Designing a minibinder for the ferric uptake regulation protein

The target is the bacterial ferric uptake regulation protein: MKRAKKKAFSEFIAQKGLKSTRQRDIILDFFLSSSEHMSLEELYLKLRAKHPAIGYATVYRTLKLFAESGIAREIQFGDGQTRYEHVTEGEHHDHLVCTRCGAIAEFENETIEKLQDEIAAGYGFLIKTHKLELYGLCAKCRR

The starting binder is: NKRRRRRRFVREMRRFFRHLFRHLRKQIRRAKKKGKKGKKEIKRLRKMLRRFKRYLRDALKEPDEDQ

Predicted structure:
Amino acid sequence: MKRAKKKAFSEFIAQKGLKSTRQRDIILDFFLSSSEHMSLEELYLKLRAKHPAIGYATVYRTLKLFAESGIAREIQFGDGQTRYEHVTEGEHHDHLVCTRCGAIAEFENETIEKLQDEIAAGYGFLIKTHKLELYGLCAKCRR
Amino acid sequence: NKRRRRRRFVREMRRFFRHLFRHLRKQIRRAKKKGKKGKKEIKRLRKMLRRFKRYLRDALKEPDEDQ
Repeated sequence: MKRAKKKAFSEFIAQKGLKSTRQRDIILDFFLSSSEHMSLEELYLKLRAKHPAIGYATVYRTLKLFAESGIAREIQFGDGQTRYEHVTEGEHHDHLVCTRCGAIAEFENETIEKLQDEIAAGYGFLIKTHKLELYGLCAKCRR
Repeated sequence: NKRRRRRRFVREMRRFFRHLFRHLRKQIRRAKKKGKKGKKEIKRLRKMLRRFKRYLRDALKEPDEDQ
């Protein structure tokens, strides 16, 4: 899985006419090892702890390439920050977002997926991808 | 073309941060309307705004690398 994503990204880089770089490989390994939503700042600060030569702009450009290649999804929440999560085959990335504090919960539900397909089929659509973001108040902010 | 890619990068980076700055300034204005209750929030948001301005400044000084 991680190996397949590395290969896919390498092929994407070659297709774009770009060279593989050590810094991009380091960022990719770290990103693929992460299982959480990370902002550019969070990823940058964690990378800098072990790899101080990696600049903010390098992380930015690399994350944009990840999103273009399809190995990452850009998610913009109500706090104004863009976050990145890696796309995992067979995973569905639905989100609950607290409008007060910005807390994020991930979920997957097959019944929702089936209903989405049924609705789309009723309009003659085949779903290729979807985004489902539910905005409300988290348990803490409801009190 | 390296120079053209650099100009596009700078434009995109500034746009990325501009959106964030607008959001933070809006939140600061909202917190100011809360008076005393908003003071901690304003301090946090201003610190965040200064931090991201520094990131933008430093990022724009980084040497351009081939992608």

All structures and binding effects described here are computed predictions, not measurements.

1. Problem: What does R4A, early in the binder's first helix, do to the starting design? Solution: The variant ranks worse and is dropped. Arg4 has no steady contact with the target, yet with alanine the binder cannot be placed reliably. The contacts do not explain why.

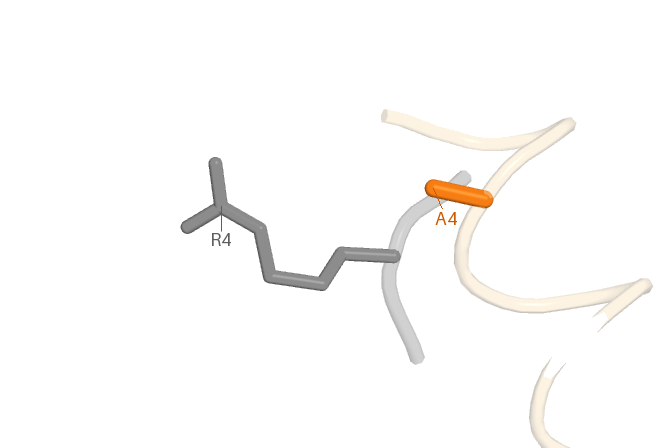
R4A, with no target residue near enough to draw; close-ups show old side chains in gray, new ones in orange and target residues in blue. These views use one predicted model apiece and draw its polar contacts as dashes; the text counts only contacts that most of the models share.

2. Problem: How does E62T+E65W fare in the binder's tail? Solution: It ranks worse, leaving the starting design in place. Glu62 lies against target Gly55 and Ala57 and hydrogen-bonds to the backbone of Tyr56 and Ala57, while Glu65 has no lasting contact. The variant's position is uncertain. Threonine may be too short for those bonds, though tryptophan could also contribute.

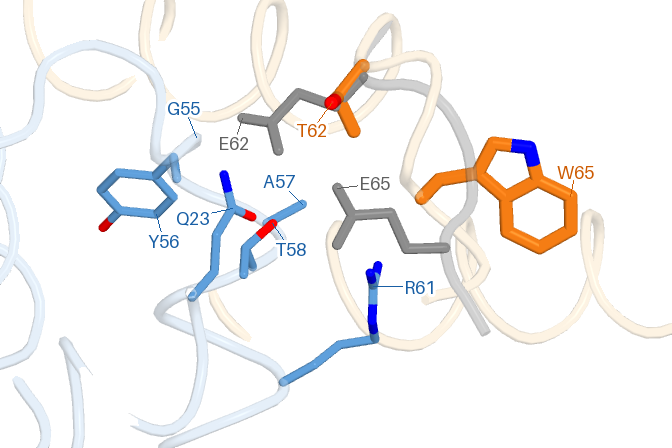
E62T+E65W near target Gly55, Tyr56, Ala57, Thr58 and Arg61.

3. Problem: What follows from F52D+Y55K in the second helix? Solution: The pair is predicted to diminish binding and is discarded. Both original rings rest against target Glu41, and Tyr55 also hydrogen-bonds to it and meets target Tyr44 and Tyr56. With charged replacements, no dependable binding geometry emerges, perhaps because this patch needs aromatic surface.

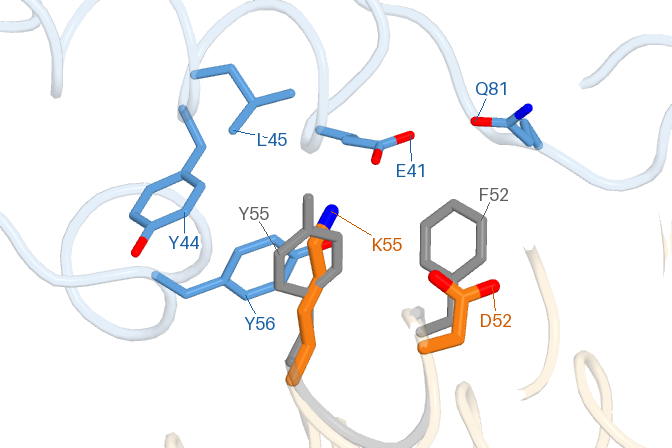
F52D+Y55K laid onto the earlier design's pose, near target Glu41, Tyr44 and Tyr56.

4. Problem: What is the effect of E12R+M13Q in the first helix? Solution: The variant ranks worse, so the starting design stays. Glu12 only grazes target Tyr60, whereas Met13 nestles against Ala57 and Tyr60. The variant finds no clear placement. Polar glutamine may suit that surface poorly, but the charge reversal is not tested separately.

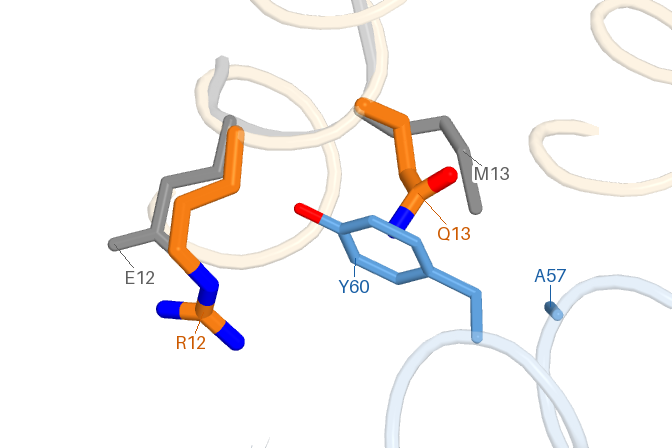
E12R+M13Q laid onto the earlier design's pose, beside target Ala57 and Tyr60.

5. Problem: How does F16H in the first helix compare? Solution: It is predicted to boost binding and becomes the best design so far. Phe16 touches target Leu40, Tyr60 and Thr82; histidine instead sits against Tyr56 and Tyr60 and hydrogen-bonds to Tyr56. Binder Glu12 also gains a hydrogen bond to target Tyr60. A ring that can hydrogen-bond seems to suit these tyrosines, even though binder His23 loses its bond to target Asp79 and binder Tyr55 lets go of target Glu41.

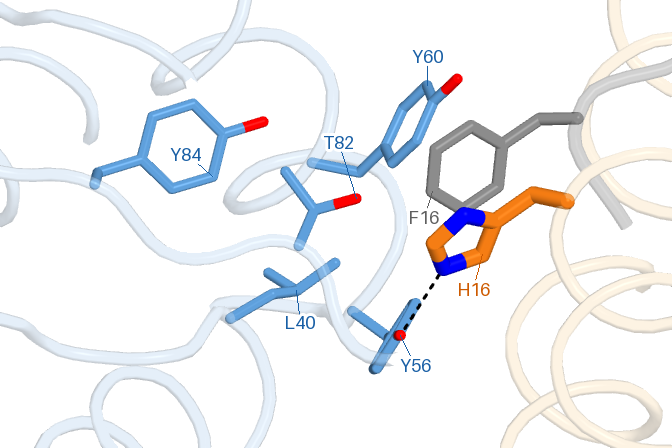
F16H among target Leu40, Tyr56, Tyr60 and Thr82.

6. Problem: What does Y55L do in the second helix? Solution: Leucine is expected to reduce affinity and is not kept. Like tyrosine, it touches target Tyr44 and Tyr56, but binder Met13 loses contact with target Ala57, and binder His16 no longer packs against target Tyr56. The larger ring may help seat the neighboring helix.

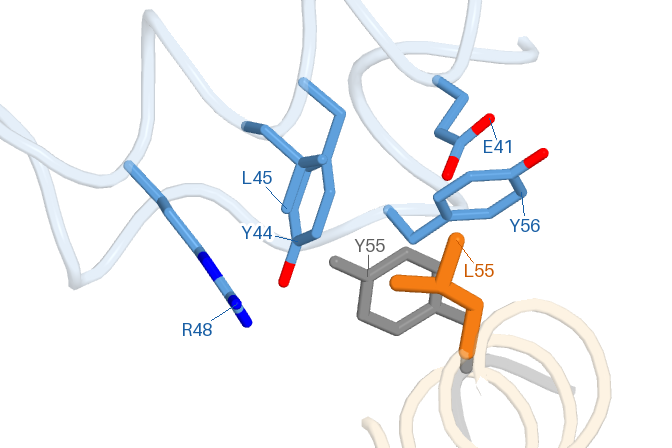
Y55L near target Glu41, Tyr44 and Tyr56.

7. Problem: What comes of K26D in the first helix? Solution: The variant ranks about the same, and the F16H design stays. Neither lysine nor aspartate holds a contact with the target, which probably explains why reversing the charge matters little.

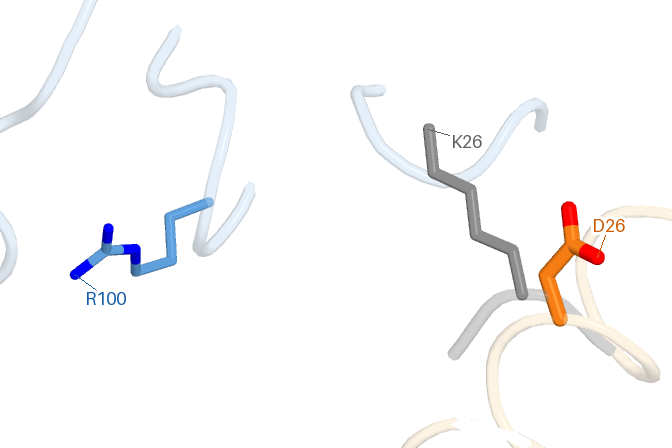
K26D with target Arg100.

8. Problem: And what of K26R at the same position? Solution: Predicted binding is essentially unchanged, so Lys26 remains. Arginine reaches just far enough to brush target Asp79. This position appears tolerant of either charge.

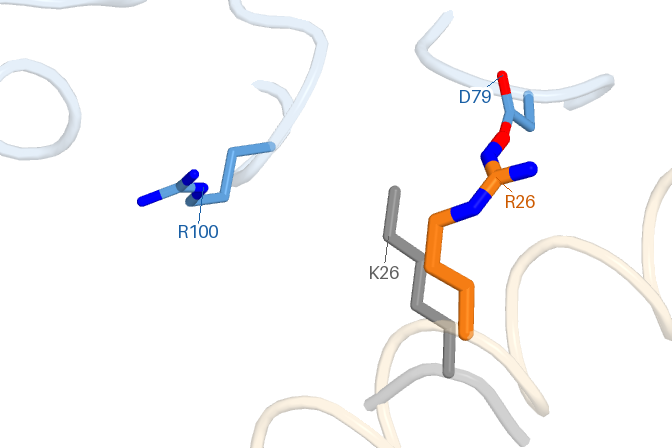
K26R with target Asp79 and Arg100.

9. Problem: How does F9M+H19N fare in the first helix? Solution: It ranks worse and is set aside. Phe9 contacts target Ala57 and Arg61, while methionine shifts to Tyr60 and Arg61. Asn19 loses histidine's light touch on target Gly80. Binder Glu12 parts from target Tyr60, binder His16 loses its packing with target Tyr56, and binder Arg6 nears the like-charged target Arg61. Either replacement could cause these shifts.

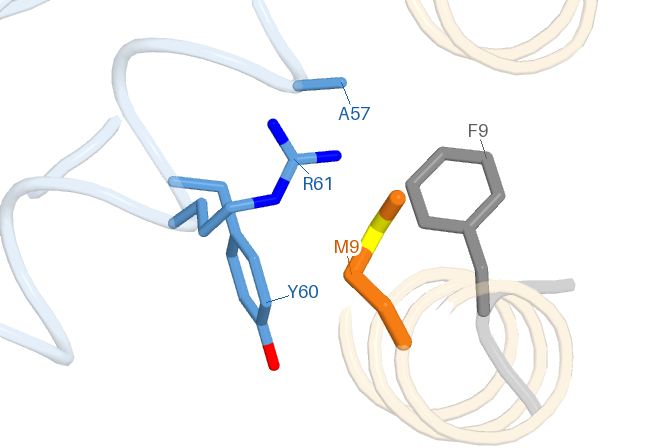
F9M near target Ala57, Tyr60 and Arg61.

10. Problem: What happens with R11A+Q27R in the first helix? Solution: The pair is expected to enhance affinity, and both replacements carry forward. Position 11 has no steady target contact before or after, and position 27 trades a faint contact with target Asp79 for one with Arg100. Binder His23 regains its hydrogen bond to the target's Asp79 backbone, while binder Phe9 leaves target Arg61. The benefit may be indirect and cannot be assigned to either replacement.

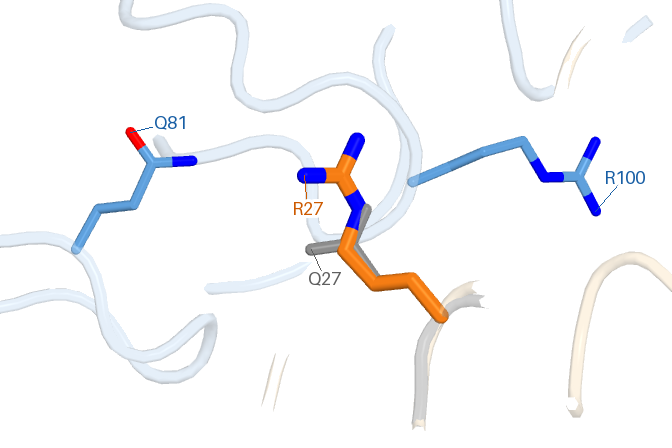
Q27R near target Gln81 and Arg100, with the old binder laid onto the new pose.

11. Problem: What does E12D+E62R do to the best design so far? Solution: The variant ranks far worse and is dropped. Asp12 preserves glutamate's contact and hydrogen bond with target Tyr60. Arg62, however, only skims target Ala53 and Gly55, losing the bonds to the backbone of Tyr56, Ala57 and Thr58. Those residues begin a helix, where exposed backbone NH groups favor a negative partner, making Arg62 the likelier cause.

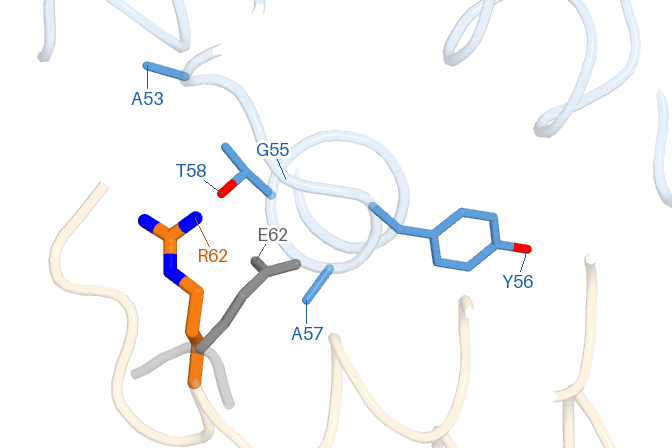
E62R near target Ala53, Gly55, Tyr56, Ala57 and Thr58.

12. Problem: How does F9I+H16R compare? Solution: It is predicted to diminish binding sharply and is not adopted. The pair removes the Phe9 ring from target Ala57 and the His16 ring from target Tyr56 and Tyr60, and the complex can no longer be modelled with confidence. Long, charged arginine may fit poorly by the tyrosines, though isoleucine could share responsibility.

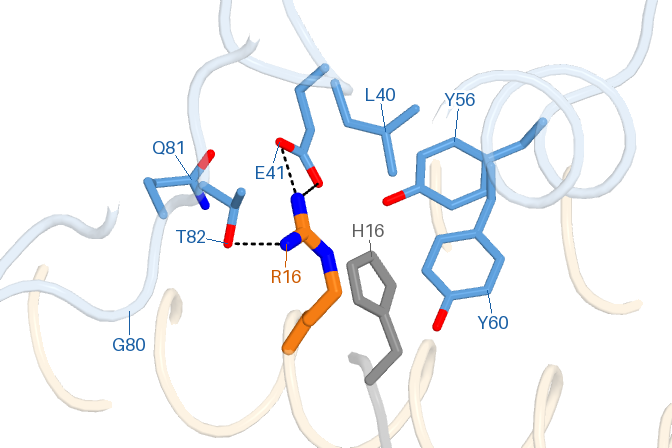
H16R near target Leu40, Glu41, Tyr56 and Tyr60.

13. Problem: What results from A59G+E62D, where the second helix meets the tail? Solution: A large reduction in affinity is expected, so neither replacement is kept. Ala59 touches target Tyr56, and Glu62 bonds to the backbone there; the variant has no reliable placement. Aspartate keeps the charge but may lack the reach, while glycine may loosen the helix.

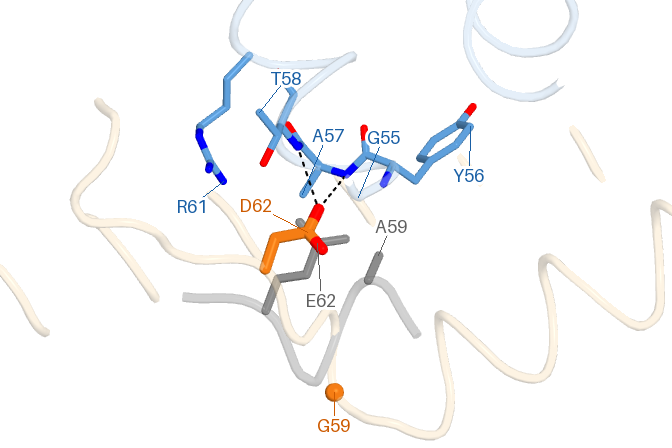
A59G+E62D near target Gly55, Tyr56, Ala57 and Thr58.

14. Problem: What is the effect of E41K+M48Q in the binder's second helix? Solution: The variant ranks better and becomes the best design so far. Binder position 41 stays clear of the target, while Gln48, unlike methionine, lightly touches target Glu41 and Gln81. Binder Tyr55 recovers its contact and hydrogen bond with target Glu41, although binder His23 loses its bond to target Asp79. A polar neighbor may suit the target's glutamate, but the replacements are not tested apart.

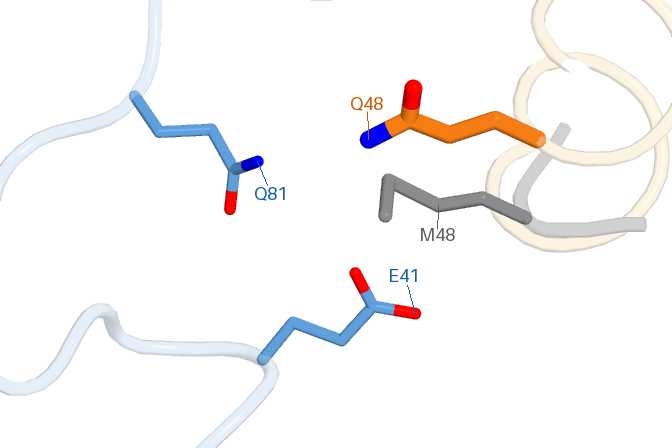
M48Q beside target Glu41 and Gln81.

15. Problem: How does F9W+H23F fare in the first helix? Solution: It ranks far worse and is discarded. Trp9 adds target Arg61 to the existing Ala57 contact, and Phe23 adds target Asp79 to Gly80. Meanwhile, binder Leu20 leaves target Gln81, and binder Asp66 loses its salt bridge to target Arg61. The bulkier rings may displace useful neighbors.

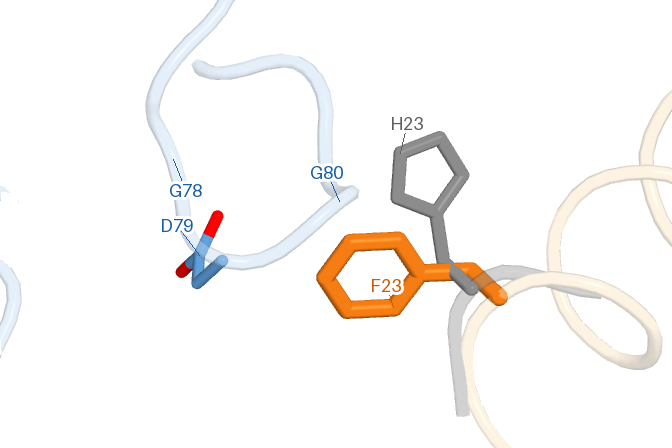
H23F beside target Gly78, Asp79 and Gly80.

16. Problem: What does R4A+F9W do? Solution: The pair is predicted to diminish binding and is not retained. Position 4 remains away from the target, and Trp9 again meets target Ala57 and Arg61. This time binder Asp66 loses its salt bridge to target Arg24. Tryptophan may disturb the tail, but R4A alone also ranks worse in the starting design.

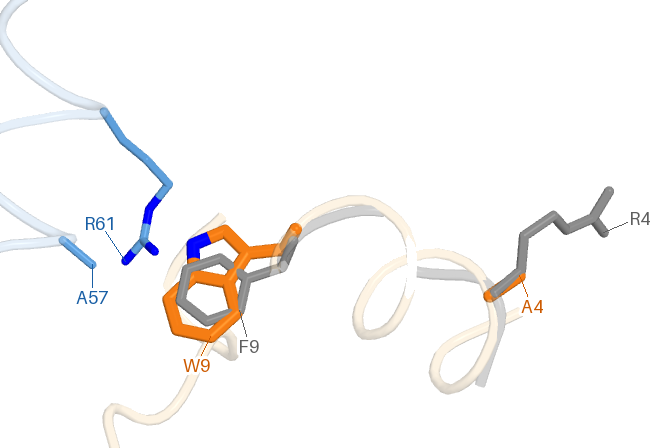
R4A+F9W with target Ala57 and Arg61.

17. Problem: What comes of V10L in the first helix? Solution: The variant ranks worse, so Val10 stays. Neither side chain steadily touches the target, yet binder Phe9 gains contact with target Arg61 and binder Asp66 loses its salt bridge to target Arg24. The larger leucine may alter packing within the binder.

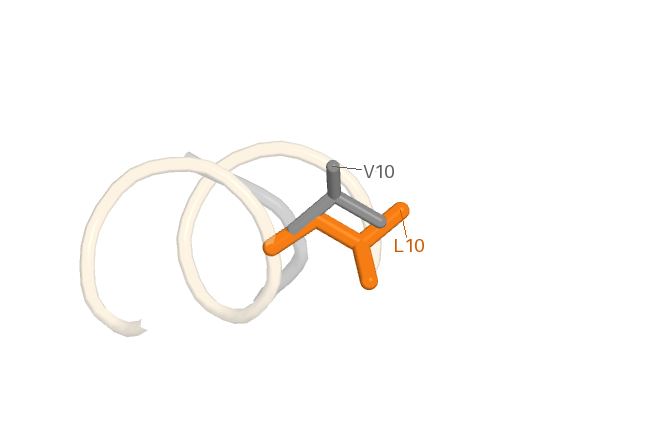
V10L, with no target residue near enough to draw.

18. Problem: How does E62H in the tail compare? Solution: It is expected to reduce affinity greatly and is dropped. Glu62 hydrogen-bonds to the target backbone from Tyr56 to Thr58 and to the Thr58 side chain, whereas histidine merely brushes Ala57. The bond from binder Tyr55 to target Glu41 and the bridge from binder Asp66 to target Arg61 also disappear. This lone replacement is the clearest sign that glutamate anchors the binder.

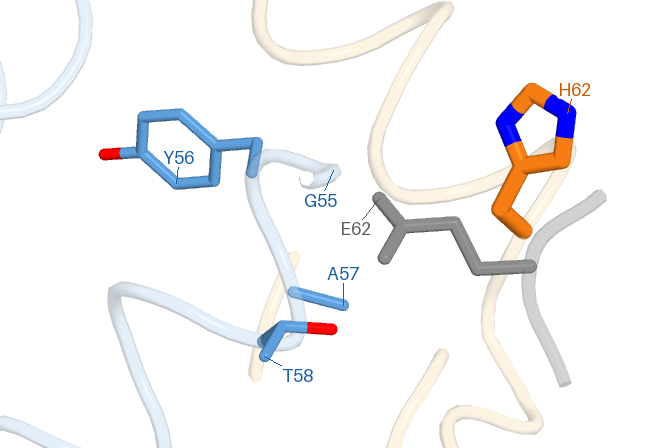
E62H near target Gly55, Tyr56, Ala57 and Thr58.

19. Problem: What follows from V10L+H23F? Solution: The variant ranks worse and is not kept. Leu10 makes no steady target contact, while Phe23 lies against target Asp79 and Gly80. Binder His19 loses its hydrogen bond to the target's Gly80 backbone, and binder Leu20 again leaves target Gln81. Phenylalanine may unsettle this region, but V10L is already unfavorable alone.

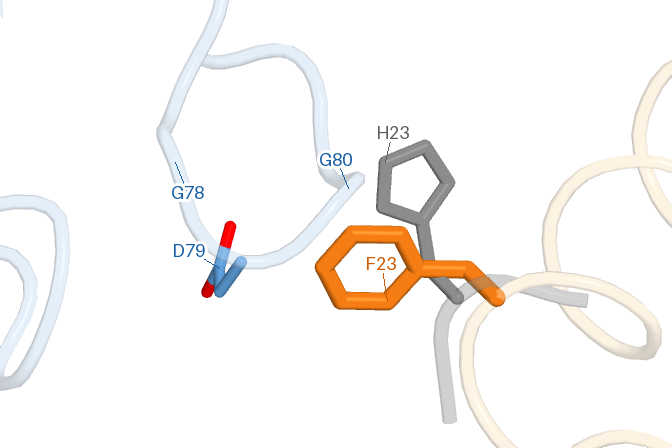
H23F near target Gly78, Asp79 and Gly80.

The best design overall comes from variant 14 and carries R11A+F16H+Q27R+E41K+M48Q. It ranks far better than the start, and its interface is predicted with confidence. Its sequence is: NKRRRRRRFVAEMRRHFRHLFRHLRKRIRRAKKKGKKGKKKIKRLRKQLRRFKRYLRDALKEPDEDQ

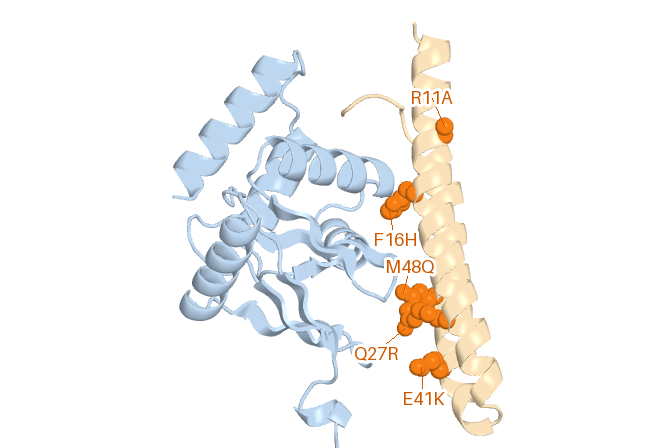
The final complex, with the target pale blue, the binder pale orange and side chains that differ from the start as orange spheres.

The predictions favor a binder that surrounds the target helix beginning at Tyr56. Glutamate at binder position 62 appears to supply the charge and reach to cap that helix. Histidine at binder position 16 suits target Tyr56 and Tyr60, with Glu12 hydrogen-bonding alongside and Phe9, Met13 and Phe17 providing nonpolar cover. On the second helix, Tyr55 is preferred to leucine and joins Phe52 and positively charged Arg51 around target Glu41. At the edges, binder His19, Leu20 and His23 meet target Gly80 and Gln81, while negatively charged binder Asp66 pairs with target Arg24 and Arg61.

The predictions argue against replacing binder Glu62, enlarging Val10 or putting charges in place of the rings at 52 and 55. Variants with Trp9 or Phe23 also rank worse despite their added contacts, although neither replacement is tested alone. Binder position 26 tolerates either charge, but other positions without target contacts can still affect predicted binding.